# Designing a minibinder against alanine--tRNA ligase

The target is alanine--tRNA ligase from Prevotellaceae, possibly a single domain of it.

Target sequence: MKKDVEKFQAQAVERTKEKLVANAKVVNGVNVVTAVLPMEPAAAKDLVFKIREALPENLVCVVGSISNDKPMLSVMFSDDMVKDHNLNAGKMIREAAKLIQGGGGGQPHYAQAGGKNKDGLSAAVDKVVELAQL

Starting binder: PSEEEIIEELQDEFNDIFMEVMIRPGISDEAADEAFELMFEFYDNDDDVEALRAILERLKELEEELD

Folding the sequences together gives this model.
């Protein structure tokens, strides 16, 4: 039973990844993947890692999600974006998290945040893309 | 230090430990969800120093339980 639930959740994350990758926008040669959707925290983490697996170069991925009325941000960059564009997901997410009255952190390529004000979630996603200066 | 400065220091420490938890190799979905529940609780209490300290201690306990 627990394995069956994990299998359905993994399949749902995989389908979401396929949809988002297929709809990625190309901005100055960079694959920009953004979304705002209902999703549990562990699933959102899994999602952004799967997206980088599918788009291992030229990736800027920013997923806003809501679970139990609480907003989250998940940010993933490919390694080349970190190196060549001097991006730092951890620093950028702390700025964006202010828009959801929250906080978080991360590494240069991967960061997550949570907050209490879901009304700012779409603006927070847009803020991360803006800070990437594509 | 002012109360605002104390809160900022607690937030910085919480955020750093939160990320150490989230990047643990092989972290379970349950542990990742638990860390986020603490994050949500932490920022729901962002004007209450004693609550922030207590929630930070719960995050440190989660970090110690992960191997």
């Amino acid at each position: 039973m627990k394995k069956d639930v994990e299998k359905f959740q993994a399949q749902a994350v995989e389908r979401t990844k396929e949809k988002l990758v297929a709809n990625a926008k190309v901005v100055n040669g960079v694959n920009v993947v953004t979304a705002v959707l209902p999703m549990e925290p562990a699933a959102a983490k899994d999602l952004v890692f799967k997206i980088r697996e599918a788009l291992p170069e030229n990736l800027v991925c920013v997923v806003g999600s809501i679970s139990n009325d609480k907003p989250m941000l998940s940010v993933m960059f490919s390694d080349d974006m970190v190196k060549d564009h001097n991006l730092n997901a951890g620093k950028m997410i702390r700025e964006a998290a202010k828009l959801i009255q929250g906080g978080g952190g991360g590494q240069p390529h991967y960061a997550q945040a949570g907050g209490k004000n879901k009304d700012g979630l779409s603006a927070a996603v847009d803020k991360v893309v803006e800070l990437a200066q594509l | 230090p002012s109360e605002e400065e104390i809160i900022e220091e607690l937030q910085d420490e919480f955020n750093d430990i939160f990320m150490e938890v989230m990047i643990r190799p092989g972290i379970s979905d349950e542990a990742a969800d638990e860390a986020f529940e603490l994050m949500f609780e932490f920022y729901d209490n962002d004007d209450d120093v004693e609550a922030l300290r207590a929630i930070l201690e719960r995050l440190k306990e989660l970090e110690e339980e992960l191997d």

All structures and binding changes here are computed predictions, unconfirmed by measurement.

## 1. Phe40Tyr

Q: Binder Phe40, on helix 2, packs against target Lys70, Met72 and Gly114. What does Phe40Tyr do?

A: It is predicted to be strongly deleterious. Tyrosine gains a hydrogen bond to the target's Pro71 backbone but loses Met72. The new bond probably cannot repay the lost hydrophobic packing.

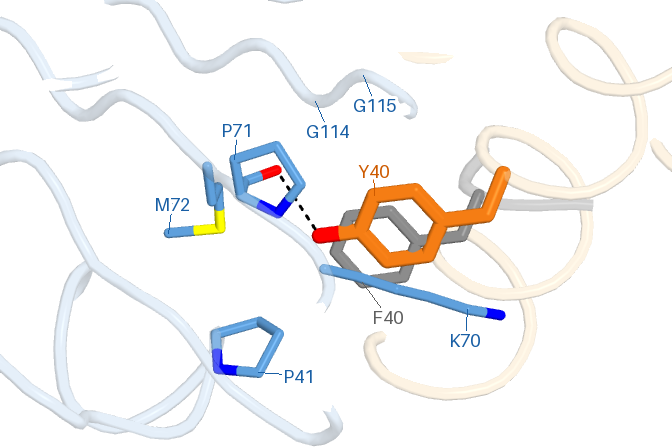
Phe40Tyr near target Lys70, Pro71 and Met72, with the old side chain gray, the new one orange and target residues blue. In every panel, a dashed line is a polar contact in that particular model; a bond that most other predictions lack is treated as absent in the text.

## 2. Phe36Met and Phe40Trp

Q: Binder Phe36, a turn before Phe40, touches target Pro41, Met72, Gln112 and Ala113. How does Phe36Met fare alongside Phe40Trp?

A: The variant ranks worse. Met36 retains only Met72, while Trp40 keeps the old contacts, adds target Pro41 and Gly115, and hydrogen-bonds to the Pro71 backbone. Thinner packing at position 36 may be responsible, but the mutations are not separated here.

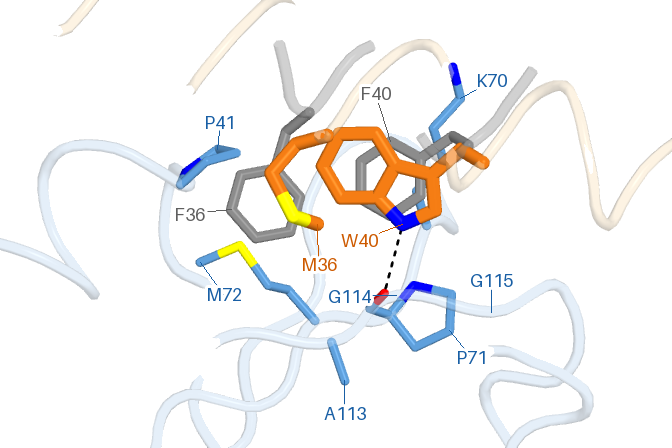
Phe36Met and Phe40Trp near target Pro41, Pro71 and Met72.

## 3. Phe36Asp

Q: What if Phe36Asp puts a carboxylate where the binder's ring meets target Pro41 and Met72?

A: The modelled interface deteriorates sharply, and the binder can no longer be placed reliably. A short, charged side chain would fill little of this greasy site and be costly to bury.

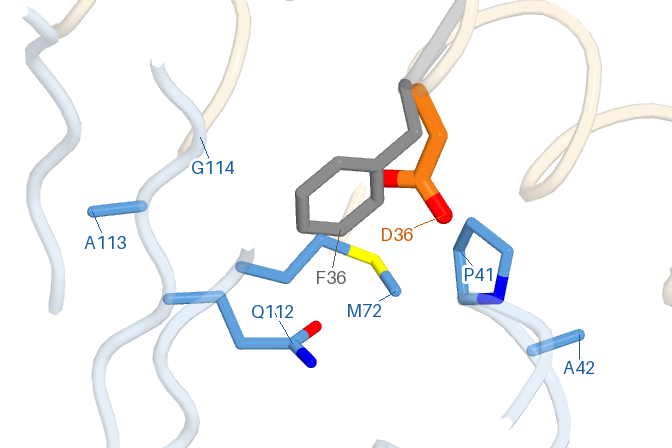
Phe36Asp laid onto the earlier design's pose, near target Pro41, Met72 and Ala113.

## 4. Met22Leu

Q: Binder Met22, on helix 1, hydrogen-bonds through its backbone to target Lys45. Does Met22Leu matter?

A: It is predicted to be neutral. Leucine keeps the bond and also packs against Lys45. Elsewhere, gains and losses apparently cancel.

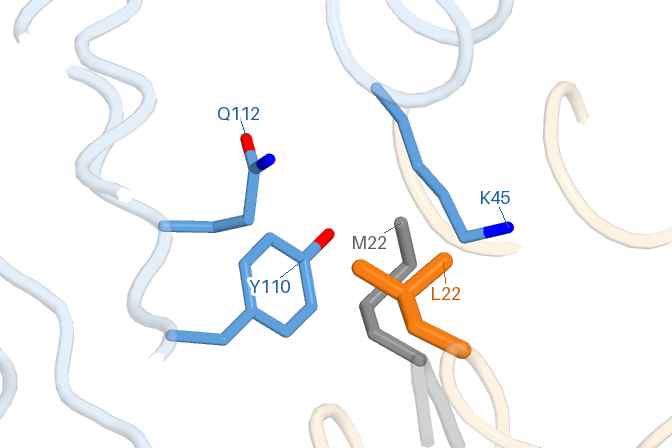
Met22Leu near target Lys45, Tyr110 and Gln112.

## 5. Met39Lys

Q: Binder Met39, on helix 2, lies against target Gly103 and Gly114. What follows from Met39Lys?

A: A much weaker binder is expected, with no trustworthy binding mode. Glycines leave the target's backbone open to close packing, and lysine probably brings a charge into this snug spot without a partner.

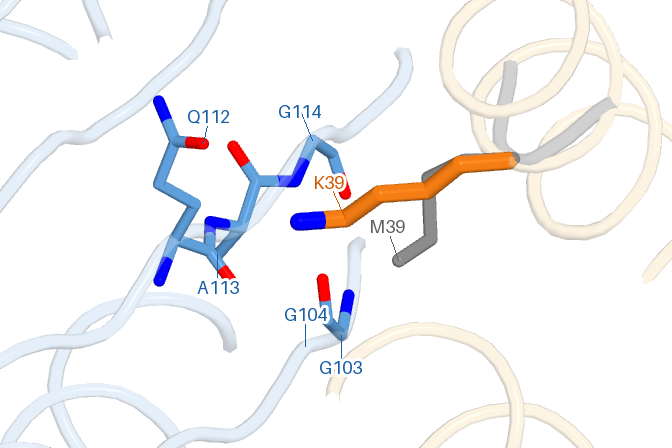
Met39Lys laid onto the earlier design's pose, near target Gly103 and Gly114.

## 6. Asn15Gln and Met19Lys

Q: On helix 1, binder Asn15 hydrogen-bonds to the target's Gly104 backbone, and Met19 covers target Gly105 and Gly106. What do Asn15Gln and Met19Lys do together?

A: The variant ranks far worse, and its placement is uncertain. The longer glutamine might disrupt the hydrogen bond, but this pair alone cannot show which mutation is responsible.

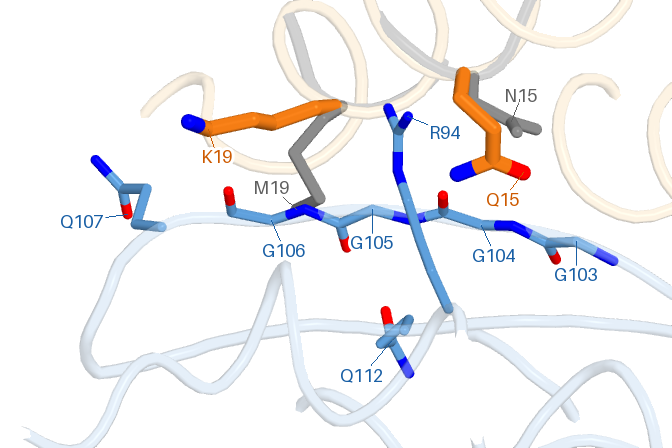
Asn15Gln and Met19Lys laid onto the earlier design's pose, near target Gly104, Gly105 and Gly106.

## 7. Met19Tyr

Q: How does Met19Tyr alone change the binder's fit over target Gly105 and Gly106?

A: It is expected to reduce affinity greatly, and no dependable arrangement emerges. A broad, rigid ring may fit poorly where a slender chain lay along the backbone.

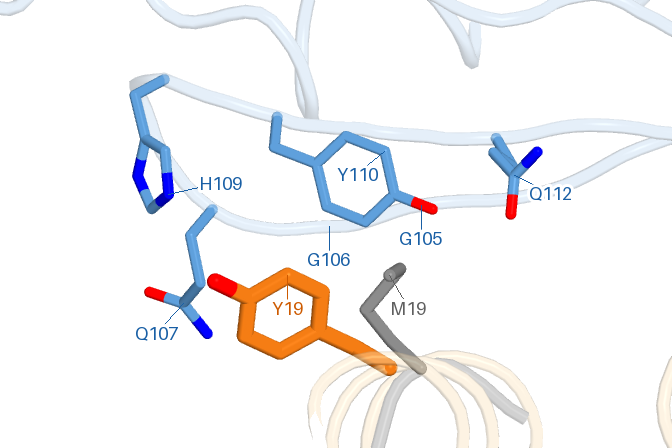
Met19Tyr near target Gly105, Gly106 and Tyr110.

## 8. Phe18Thr

Q: Binder Phe18, on helix 1, rests against target Gln112. What is the effect of Phe18Thr?

A: The mutation is predicted to be severely deleterious, leaving the docking in doubt. Threonine is probably too small to replace the ring, which may also brace the binder's own helices.

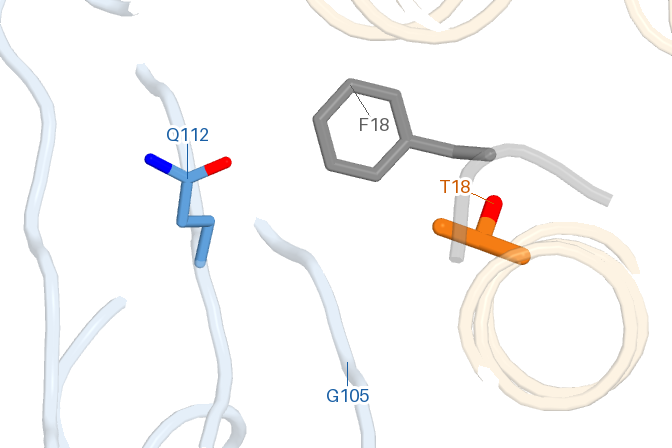
Phe18Thr near target Gly105 and Gln112.

## 9. Met22Glu

Q: Binder Met22 makes a backbone bond to target Lys45. What happens with Met22Glu?

A: The modelled interface deteriorates badly. The bond disappears, and glutamate only grazes target Tyr110 and Gln112, forming no salt bridge with Lys45. Since leucine is tolerated, this position seems to prefer a nonpolar side chain.

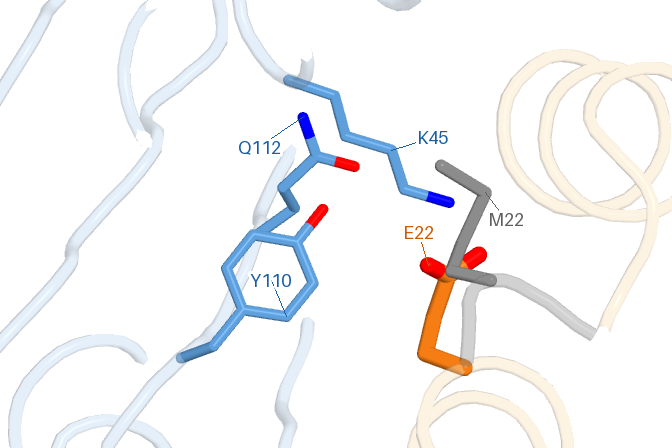
Met22Glu near target Lys45, Tyr110 and Gln112.

## 10. Asp29His and Asp33Asn

Q: On helix 2, binder Asp29 packs against target Ala42, and Asp33 hydrogen-bonds to that alanine's backbone. How do Asp29His and Asp33Asn fare?

A: Together they are expected to enhance affinity, and the variant becomes the running best. Both contacts survive, and His29 adds a hydrogen bond to target Asp46. Removing negative charge near that aspartate may also help, though neither mutation can be credited alone.

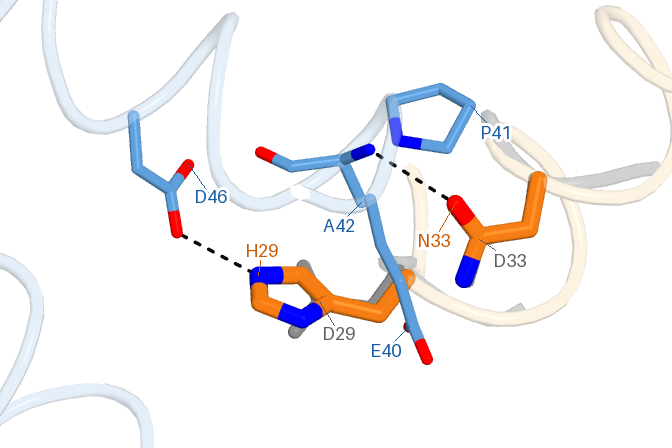
Asp29His and Asp33Asn near target Ala42 and Asp46.

## 11. Asp46Gly

Q: The binder's own Asp46, in a loop, forms a salt bridge with target Lys116. What does Asp46Gly do to the running best?

A: It ranks about the same and is not kept. Glycine makes no lasting target contact, while binder Glu30 picks up a salt bridge with target Lys2. The original bridge may contribute little, or the new one may compensate.

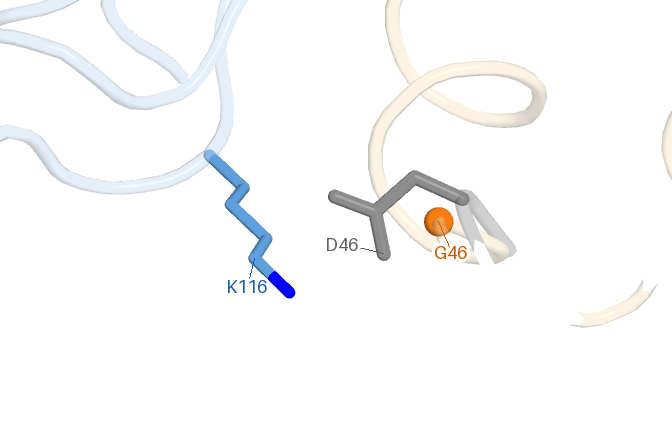
Asp46Gly near target Lys116.

## 12. Tyr43Phe

Q: Binder Tyr43, on helix 2, covers target Gly102 and Gly103. What comes of removing its hydroxyl with Tyr43Phe?

A: The variant is expected to be a weaker binder. Phenylalanine packs against the same glycines, so the contacts do not explain the loss.

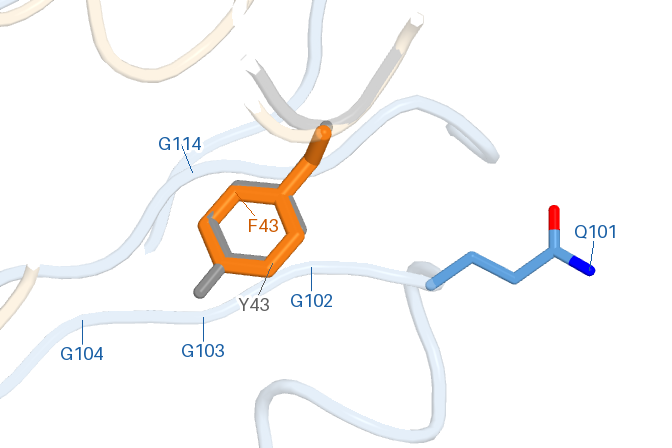
Tyr43Phe near target Gly102 and Gly103.

## 13. Met19Leu and Tyr43Glu

Q: In the running best, binder Met19 touches target Gly105, Gly106 and Tyr110, and Tyr43 covers Gly102 and Gly103. What about Met19Leu with Tyr43Glu?

A: The pair ranks far worse and yields no reliable complex. Glutamate lacks a flat ring to lay on the glycines, and branched leucine may fit differently from methionine. Either or both could be responsible.

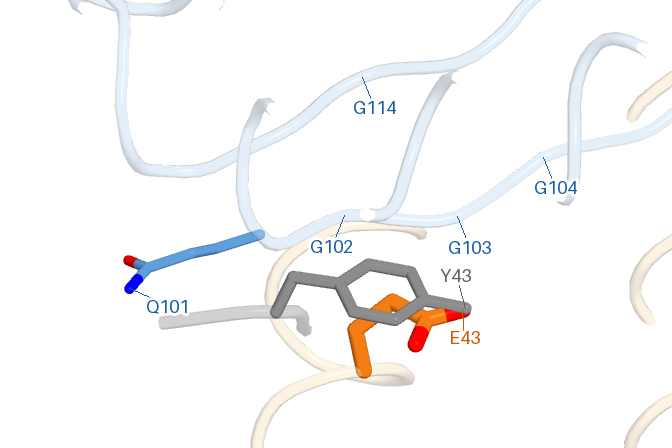
Tyr43Glu near target Gly102 and Gly103.

## 14. Glu30Gln

Q: Binder Glu30, on helix 2, has no persistent target contact in the running best. Does Glu30Gln change anything?

A: The mutation is predicted to be neutral and is not carried forward. Glutamine also stays clear of the target, which probably makes the charge unimportant.

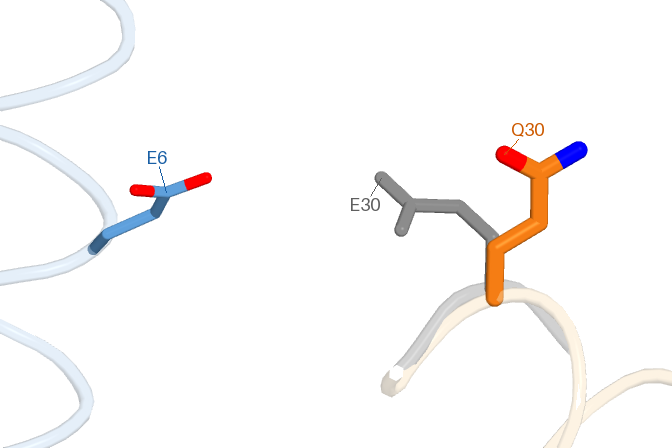
Glu30Gln with target Glu6.

## 15. Met19Lys

Q: Binder Met19 lies over target Gly105, Gly106 and Tyr110. What does Met19Lys do by itself?

A: The modelled interface improves, making this the running best. Lysine keeps the glycines but releases Tyr110, while binder Asn15 gains packing on target Gly103 and Phe18 on Gly104. Its unbranched chain may mimic methionine while its charge reaches water. This casts suspicion on Asn15Gln in variant 6, although that variant also lacked His29 and Asn33.

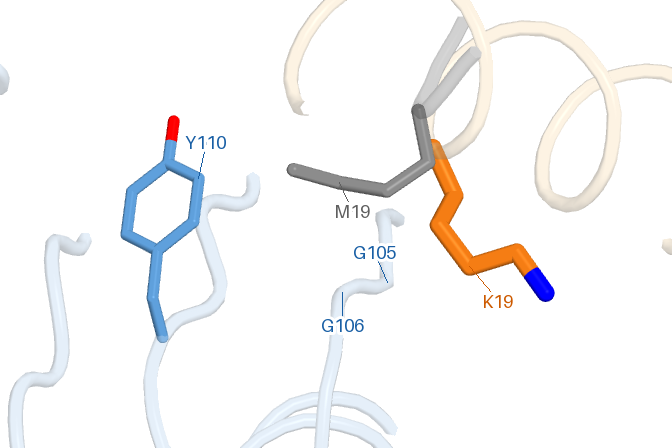
Met19Lys near target Gly105, Gly106 and Tyr110.

## 16. Phe40Trp

Q: Binder Phe40 still packs against target Lys70, Met72 and Gly114. How does Phe40Trp fare alone?

A: It is predicted to be neutral, so phenylalanine stays. Tryptophan adds packing on target Pro41 and a hydrogen bond to the Pro71 backbone. Unlike tyrosine, it keeps Met72, which may explain its tolerance. This points toward Phe36Met as the liability in variant 2, though the backgrounds differ.

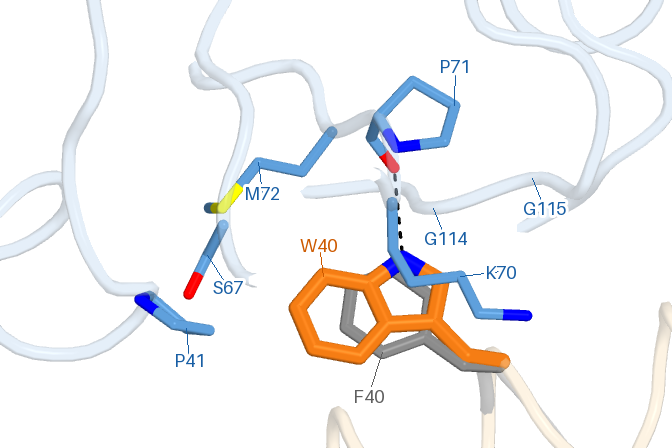
Phe40Trp near target Pro41, Pro71 and Met72.

## What the predictions favor

The best design carries Met19Lys, Asp29His and Asp33Asn. It ranks better than the start, with a confidently modelled interface.

Final binder: PSEEEIIEELQDEFNDIFKEVMIRPGISHEAANEAFELMFEFYDNDDDVEALRAILERLKELEEELD

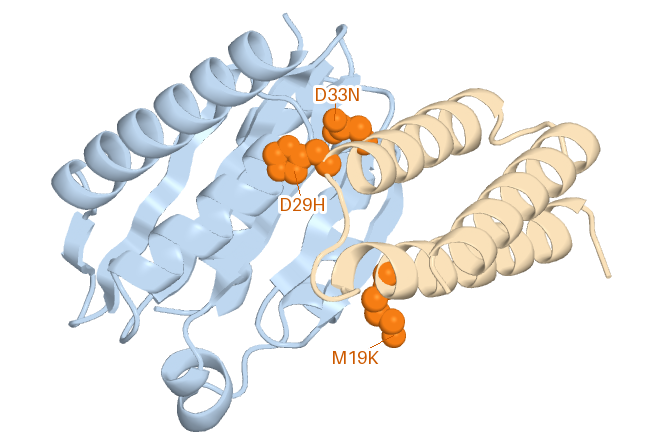
The final complex, with the target pale blue, the binder pale orange and the side chains that differ from the start as orange spheres.

The predictions favor a binder that covers the target's glycine stretch, Gly102 to Gly106, and the neighboring hydrophobic patch at Pro41 and Met72. On the binder's helix 2, that means phenylalanine at 36, a ring at 40 that keeps hold of target Met72 (phenylalanine or tryptophan), methionine at 39 and tyrosine at 43. His29 and Asn33 are favored as a pair near target Ala42 and Asp46.

On helix 1, the predictions favor keeping Asn15 for its hydrogen bond to the target's backbone, a large ring at 18, a slender chain such as lysine at 19, and methionine or leucine at 22. Binder positions 30 and 46 appear more forgiving.

The changes to avoid are charges at binder positions 22, 36 and 39, a small residue at 18, tyrosine at 19 or 40, and loss of the hydroxyl at 43.